# Molecular recognition of PhnN by a minibinder

The surface this binder covers on ribose 1,5-bisphosphate phosphokinase PhnN, from Alphaproteobacteria, has two parts: a pair of helices bearing aliphatic and charged side chains, and a neighboring group of largely polar loops. The binder has 63 residues and four helices.

Target sequence: MQADNKPGGCFVAVVGPSGAGKDTIMDAARVALANDTRFHFVRRIITRPQMPGTEDHDSLDEAAFAKAAGEGAFALHWQAHGLSYGLPKSLDNEIADGTVVIANVSRRVLGDIRRLYAERSVVIISARPEVLAERLASRGRESREEIALRLAREVSFDDGADDVVIIDNSGEVAASTEAFLKHLQEMSVKTIA

Starting binder sequence: MSFSELYSHEDYERDGRAGFRRALREWFRRQGLDDLADNPLPRIDDEFVDLLAAMVYGDDPPF

Folding the sequences together gives this model.
């Protein structure tokens, strides 16, 4: 039968280990795409109070978050570190309207994302173990860096799925941001099957 | 055995930092790294434990 005359959008899930520079790459890309309505960087809702100098997010207390979740306000939600995180349900309408939505998510919800969003990609922002360890130790004691290095060698977000794209942020942020932007622009022109 | 196989994200959500510290010490001992398990690991602070967990499990640190 007659296909839709406008391609649908997609969900770009961004994951990666702490220390890889995920927020830096996402912020740089958001600024670069600020006037491009084909893209929307989703603001997370978090049960952490908004603090000066922290990530720009919406805040709810735990009771309000639980109420919103029960009312179907979230497309996705998860818990980490005693906090709750949610993505607004409205992103589903944006995808239906042809928007590429980009969201920082926990790797724990990748299974849900793969079930819910046929048009999607999983972008892993990572770096070499030595780089992660150095960034995590904050140039502190050498013993902290050695502990972090040994753990970093065991960290892998790449599960071999065909929707995975890896961006290495071991070097210049500008190069990694350009690679991320190229991928986002490729996702914006894909044809719906 | 990787660390997350020894002490999963679900284990961390249940048992927190104390379980993470015990699992990390055991994981280093299994690799023959008793010097690291006995010395620097008992002295790392809670903030660094949170950062290590955020690196391993891929979630934001609490602050």
């Amino acid at each position: 039968m007659q296909a839709d005359n406008k391609p649908g959008g997609c969900f770009v899930a961004v994951v990666g280990p702490s220390g890889a520079g995920k927020d830096t790459i996402m912020d740089a890309a958001r600024v670069a795409l600020a006037n491009d309505t084909r893209f929307h960087f989703v603001r997370r809702i978090i049960t952490r109070p908004q603090m000066p100098g922290t990530e720009d997010h919406d805040s709810l207390d735990e009771a309000a978050f639980a109420k919103a979740a029960g009312e179907g306000a979230f497309a996705l939600h998860w818990q980490a570190h005693g906090l709750s995180y949610g993505l607004p349900k409205s992103l589903d309408n944006e995808i239906a309207d042809g928007t590429v939505v980009i969201a920082n998510v926990s790797r724990r919800v990748l299974g849900d994302i793969r079930r819910l969003y046929a048009e999607r990609s999983v972008v892993i922002i990572s770096a070499r173990p030595e780089v992660l360890a150095e960034r995590l130790a904050s140039r502190g004691r050498e013993s902290r860096e050695e502990i972090a290095l040994r753990l970093a060698r065991e960290v892998s977000f790449d599960d071999g799925a065909d929707d995975v794209v890896i961006i290495d942020n071991s070097g210049e942020v500008a190069a990694s941001t350009e690679a991320f932007l190229k991928h986002l622009q490729e996702m914006s022109v894909k044809t719906i099957a | 055995m990787s660390f997350s196989e020894l002490y999963s994200h679900e284990d961390y959500e249940r048992d927190g930092r104390a379980g993470f510290r015990r699992a990390l010490r055991e994981w280093f001992r299994r690799q023959g790294l008793d010097d690291l398990a006995d010395n620097p690991l008992p002295r790392i602070d809670d903030e660094f434990v949170d950062l290590l967990a955020a690196m391993v499990y891929g979630d934001d640190p609490p602050f």

All structures and binding outcomes here are computed, and none has been checked by experiment. Mutations always refer to the binder, and each mutant is built on the current lead, the best design up to that point.

## The fourth helix and the amino-terminal edge

E13N/M55I/F63L alters three separate sites. Binder Glu13 hydrogen-bonds to the backbone of target His81, Met55 in the fourth helix lies against target Leu132, Leu136, Leu151 and Ala152, and the terminal Phe63 grazes target Arg48. Given these mutations, predicted binding drops sharply. Although Leu63 now rests on Arg48, Ile55 reaches only Leu136 and Ala152. The shorter, branched side chain may fill this site less well, but its effect is not isolated.

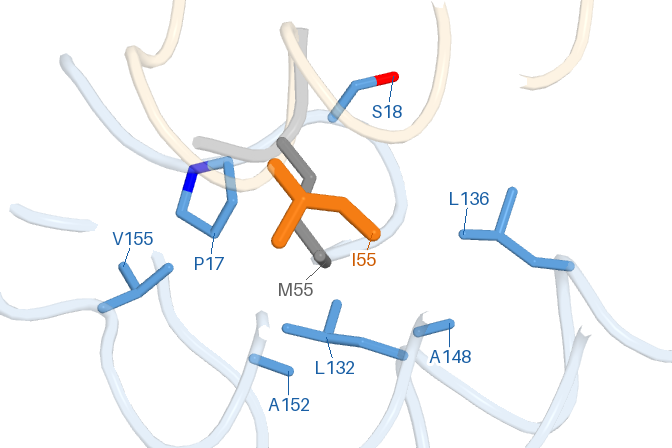
M55I near target Leu132, Leu136 and Ala152, with the old side chain gray, the new one orange and target residues blue. Throughout, dashed lines are the polar contacts of just the one model drawn; the text counts only contacts that most of the models share.

H9Q/E10D/R43E replaces binder His9, which leans on target Arg108 from the first helix, along with Glu10 and the third helix's Arg43, neither of which has a steady partner. The combination is predicted to favor binding and becomes the current lead. Gln9 keeps its contact, while Asp10 and Glu43 form salt bridges with target Arg108 and Arg141, respectively. Better charge complementarity is a likely reason, though the three mutations cannot be credited separately.

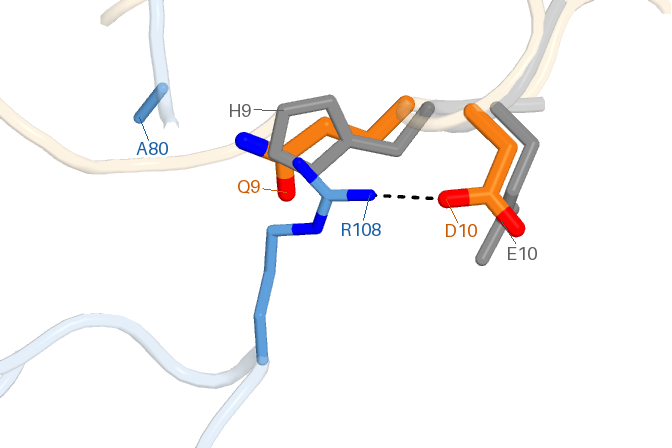
H9Q and E10D beside target Ala80 and Arg108.

F3M changes a loop residue that touches target Leu151 and hydrogen-bonds through its backbone to target Glu154. The computed change in binding is a decrease. Met3 still meets Leu151, but the backbone bond disappears, as does some packing elsewhere. The rigid ring may support the surrounding interface better than a flexible chain.

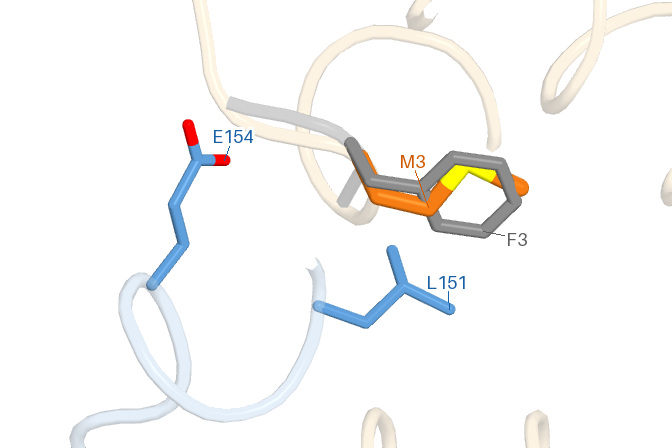
F3M beside target Leu151 and Glu154.

## The loops and the third helix

In L33D/G58F/P61I, all three sites lie in binder loops. Leu33 rests on target Arg150, while the backbones of Gly58 and Pro61 hydrogen-bond to target His81 and Arg48. Modelled binding falls. Asp33 pairs with Arg150 but sits near the like charge of target Glu146, Phe58 spreads over a patch including target Pro17, Val155 and Phe157, and Ile61 only brushes target Ser18. Repulsion and lost backbone bonds may outweigh the added packing.

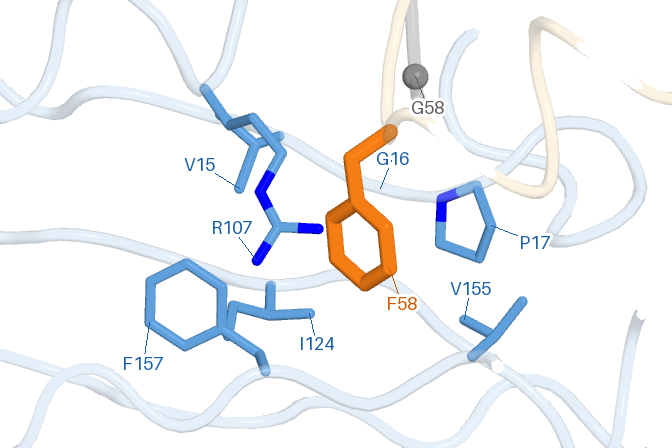
G58F among target Pro17, Arg107, Val155 and Phe157.

P40A removes a third-helix proline that contacts target Ile147. This mutation is predicted to favor binding and is carried forward alongside H9Q/E10D/R43E. Ala40 only skims target Ser143 and Ile147, and a few interactions vanish elsewhere, so the contacts do not explain the gain. Alanine may simply suit the helix better.

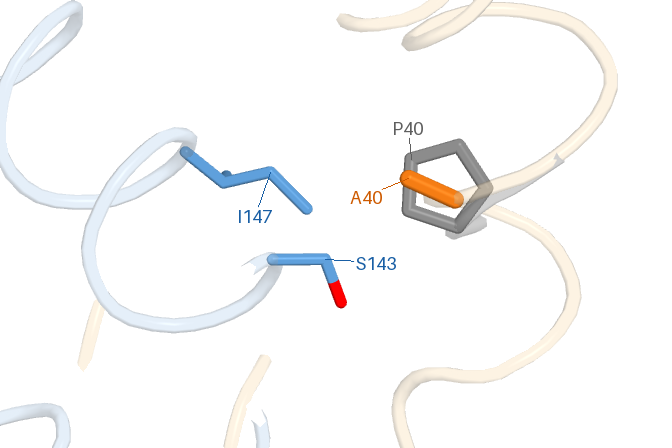
P40A beside target Ser143 and Ile147.

## The face against the target's helices

F48R/L51Q/P62A replaces binder Phe48, which covers target Leu136, Ala137 and Arg144, its fourth-helix neighbor Leu51, also on Leu136, and Pro62, which meets target His81. The predicted change is a large decrease in binding. No reliable bound arrangement emerges. Placing charged and polar groups over Leu136 plausibly disrupts hydrophobic packing, although the proline's loss may contribute.

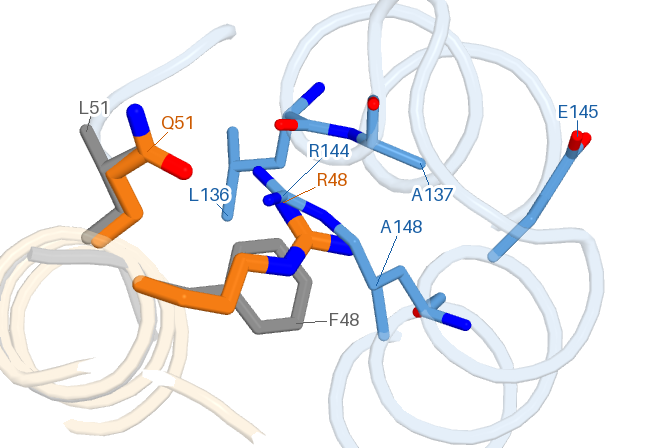
F48R and L51Q, overlaid on the current lead's pose, near target Leu136, Ala137 and Arg144.

L24W/W27K/L36H involves the second and third helices. Binder Leu24 touches target Leu151, Trp27 spans target Arg150, Leu151 and Glu154, and Leu36 lies along target Glu146 and Arg150. Expected binding drops steeply. Trp24 reaches target Ile147 as well as Leu151, Lys27 forms a salt bridge with Glu154, and His36 has no lasting partner. One ion pair is probably a poor substitute for broad nonpolar cover.

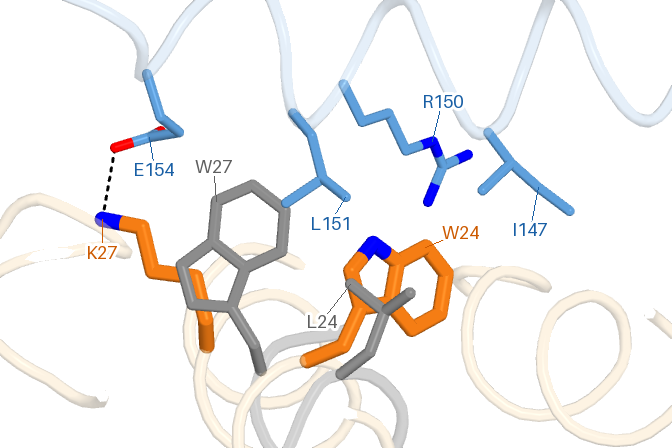
L24W and W27K facing target Ile147, Arg150, Leu151 and Glu154.

L33P/L36R/F48L exchanges the two binder leucines on target Arg150 and the phenylalanine over target Leu136, Ala137 and Arg144. In the model, the set strongly disfavors binding. Pro33 and Arg36 make no steady contact, and Leu48 retains only Arg144. The likely cost is thinner packing on both target helices.

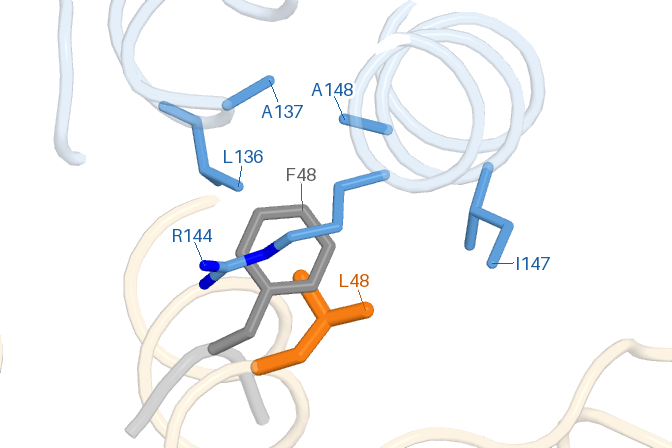
F48L near target Leu136, Ala137 and Arg144.

E43Q neutralizes a binder glutamate that, in the current lead, only grazes target Arg141. The computed change in binding is essentially none, and Glu43 stays. Gln43 makes the same glancing contact, suggesting that the charge here matters little in this design.

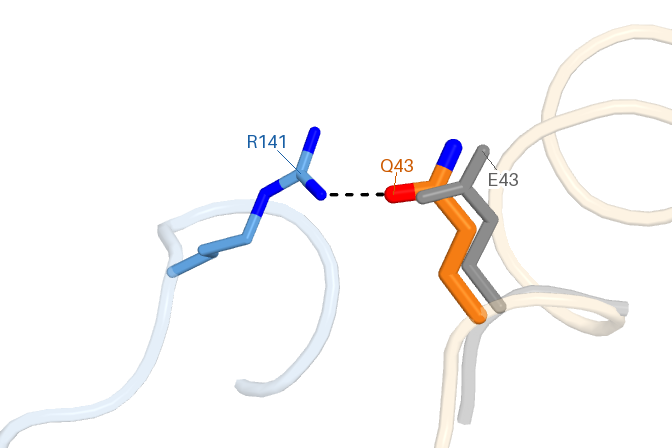
E43Q beside target Arg141.

L24G strips away a second-helix side chain that touches target Leu151. Predicted binding stays about level, and the mutation is not kept. Gly24 loses the contact, while the backbones of binder Tyr57 and Gly58 gain hydrogen bonds to target Arg107 and His81. Either the leucine contributes little or these bonds compensate.

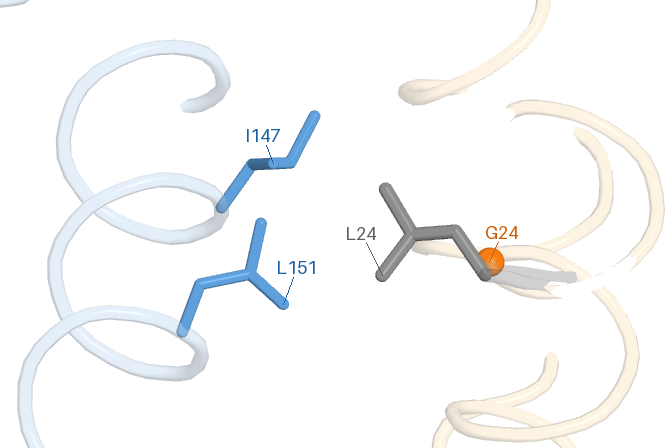
L24G near target Ile147 and Leu151.

L52N puts an amide in the fourth helix, where leucine nestles against target Ile147, Ala148 and Leu151. The mutation is predicted to disfavor binding strongly, and the mutant cannot be placed on the target with confidence. Asparagine is close to leucine in size, so the probable cause is the cost of burying a polar group among nonpolar side chains.

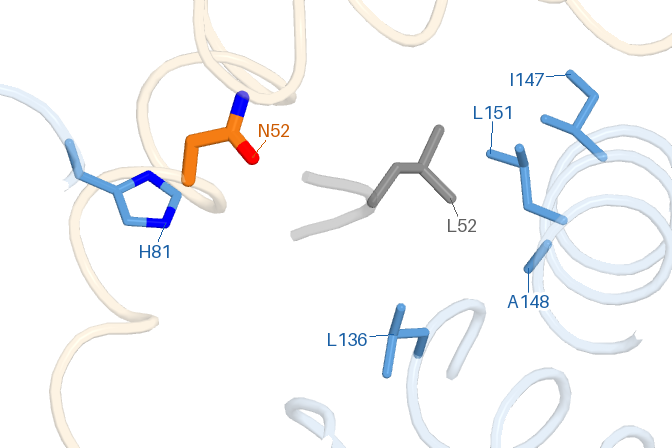
L52N, overlaid on the current lead's pose, near target Ile147, Ala148 and Leu151.

## The carboxy-terminal tail and adjoining helices

M55W/G58F/D59S spans the junction of the fourth helix and the tail. Binder Met55 sits among target Leu132, Leu136, Ala148, Leu151 and Ala152, Gly58 lightly touches the area around target Pro17, and Asp59 contacts target Ala80 and hydrogen-bonds to target Ser106. The modelled change is a large decrease in binding. Both new rings find many neighbors, yet Ser59 lacks the Ser106 bond, and binder Ala54 loses its backbone bond to target Ser18. The added bulk may shift this segment away from its polar partners.

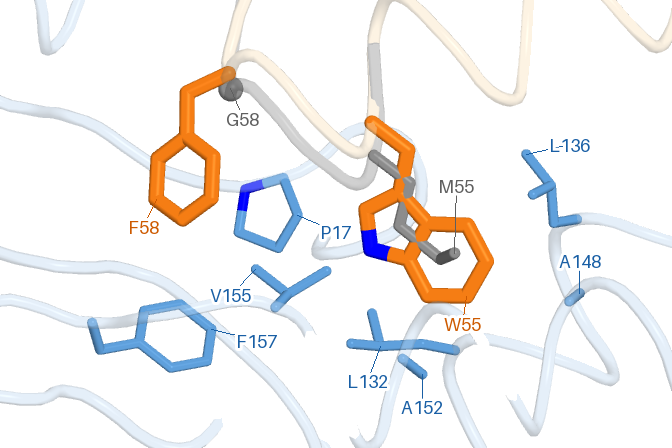
M55W and G58F among target Pro17, Leu132, Leu136 and Phe157.

E13K/L24H/L36F reverses the charge of binder Glu13, which engages target Ala80 and the His81 backbone, and replaces Leu24, on target Leu151, and Leu36, on target Glu146 and Arg150. Predicted binding drops greatly. With no dependable model of the complex, the cause is uncertain. Lysine cannot accept a hydrogen bond as glutamate does, and either new ring might fit poorly.

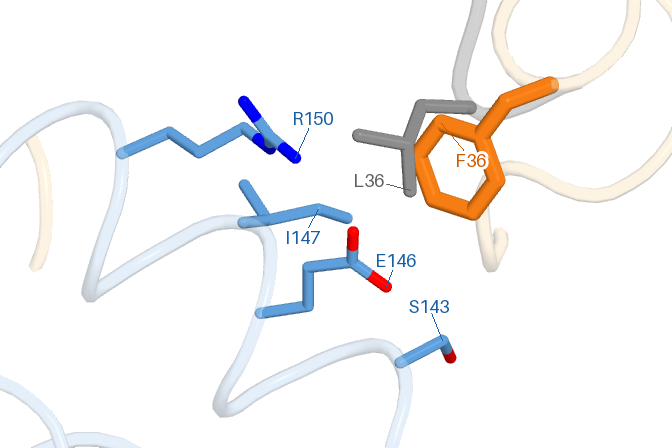
L36F, overlaid on the current lead's pose, near target Glu146, Ile147 and Arg150.

W27K/L52E/D60L changes binder Trp27 and Leu52, both on the helix carrying target Leu151, and Asp60, which pairs with target Arg44 despite lying near target Asp23 and Glu55. Together they are computed to disfavor binding heavily, leaving the binder's placement unresolved. Charging two hydrophobic positions while removing a salt bridge is a plausible cause, consistent with the earlier mutants at positions 27 and 52.

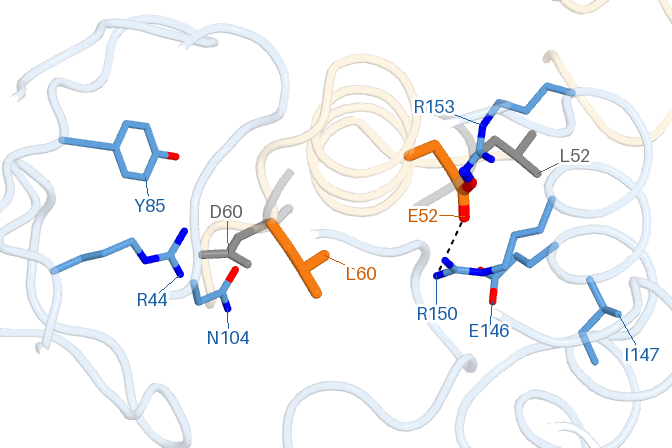
L52E and D60L with target Arg44, Tyr85, Ile147 and Arg150.

D59Q lengthens and neutralizes the tail residue that touches target Ala80 and hydrogen-bonds to target Ser106. The expected change in binding is a decrease. Gln59 keeps only Ala80, and binder Asp60 loses its backbone bond to target His81. A short carboxylate appears to hold this stretch in register.

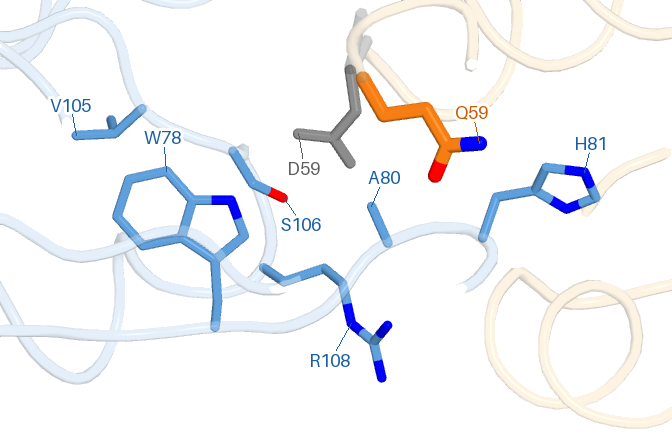
D59Q near target Ala80, His81 and Ser106.

## The interface as a whole

The best design is H9Q/E10D/P40A/R43E, with a confidently modelled interface and predicted binding far better than that of the starting binder.

Its sequence: MSFSELYSQDDYERDGRAGFRRALREWFRRQGLDDLADNALPEIDDEFVDLLAAMVYGDDPPF

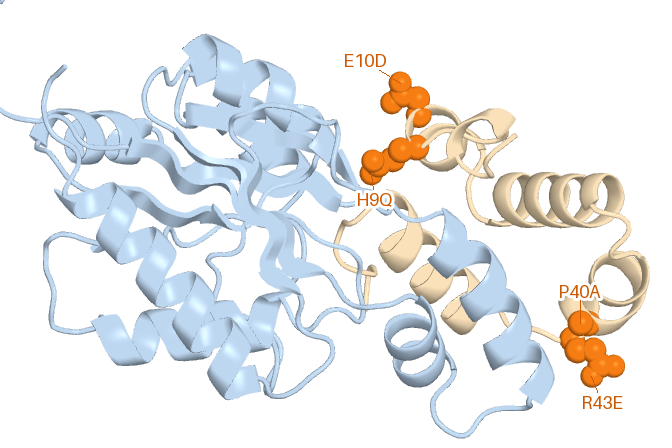
The final complex, with the target pale blue, the binder pale orange and the side chains changed by H9Q/E10D/P40A/R43E as orange spheres.

The predictions favor a continuous hydrophobic face against target Leu136, Ile147 and Leu151. Binder Leu52 has the clearest support, and phenylalanine is preferred to methionine at position 3. Combined mutations also point to aromatic Trp27 and Phe48, flexible Met55, and leucines at 33, 36 and 51, without isolating any of them.

Around this face, the predictions favor well-placed acids: binder Asp59 at target Ser106 and, less certainly, Asp10, Glu13 and Asp60 at target Arg108, His81 and Arg44, respectively. Alanine is preferred to proline at binder position 40, while position 24 tolerates glycine and position 43 glutamine. They disfavor polar or charged groups within the hydrophobic face, and mutants that add bulk around positions 55 and 58 at the expense of existing hydrogen bonds.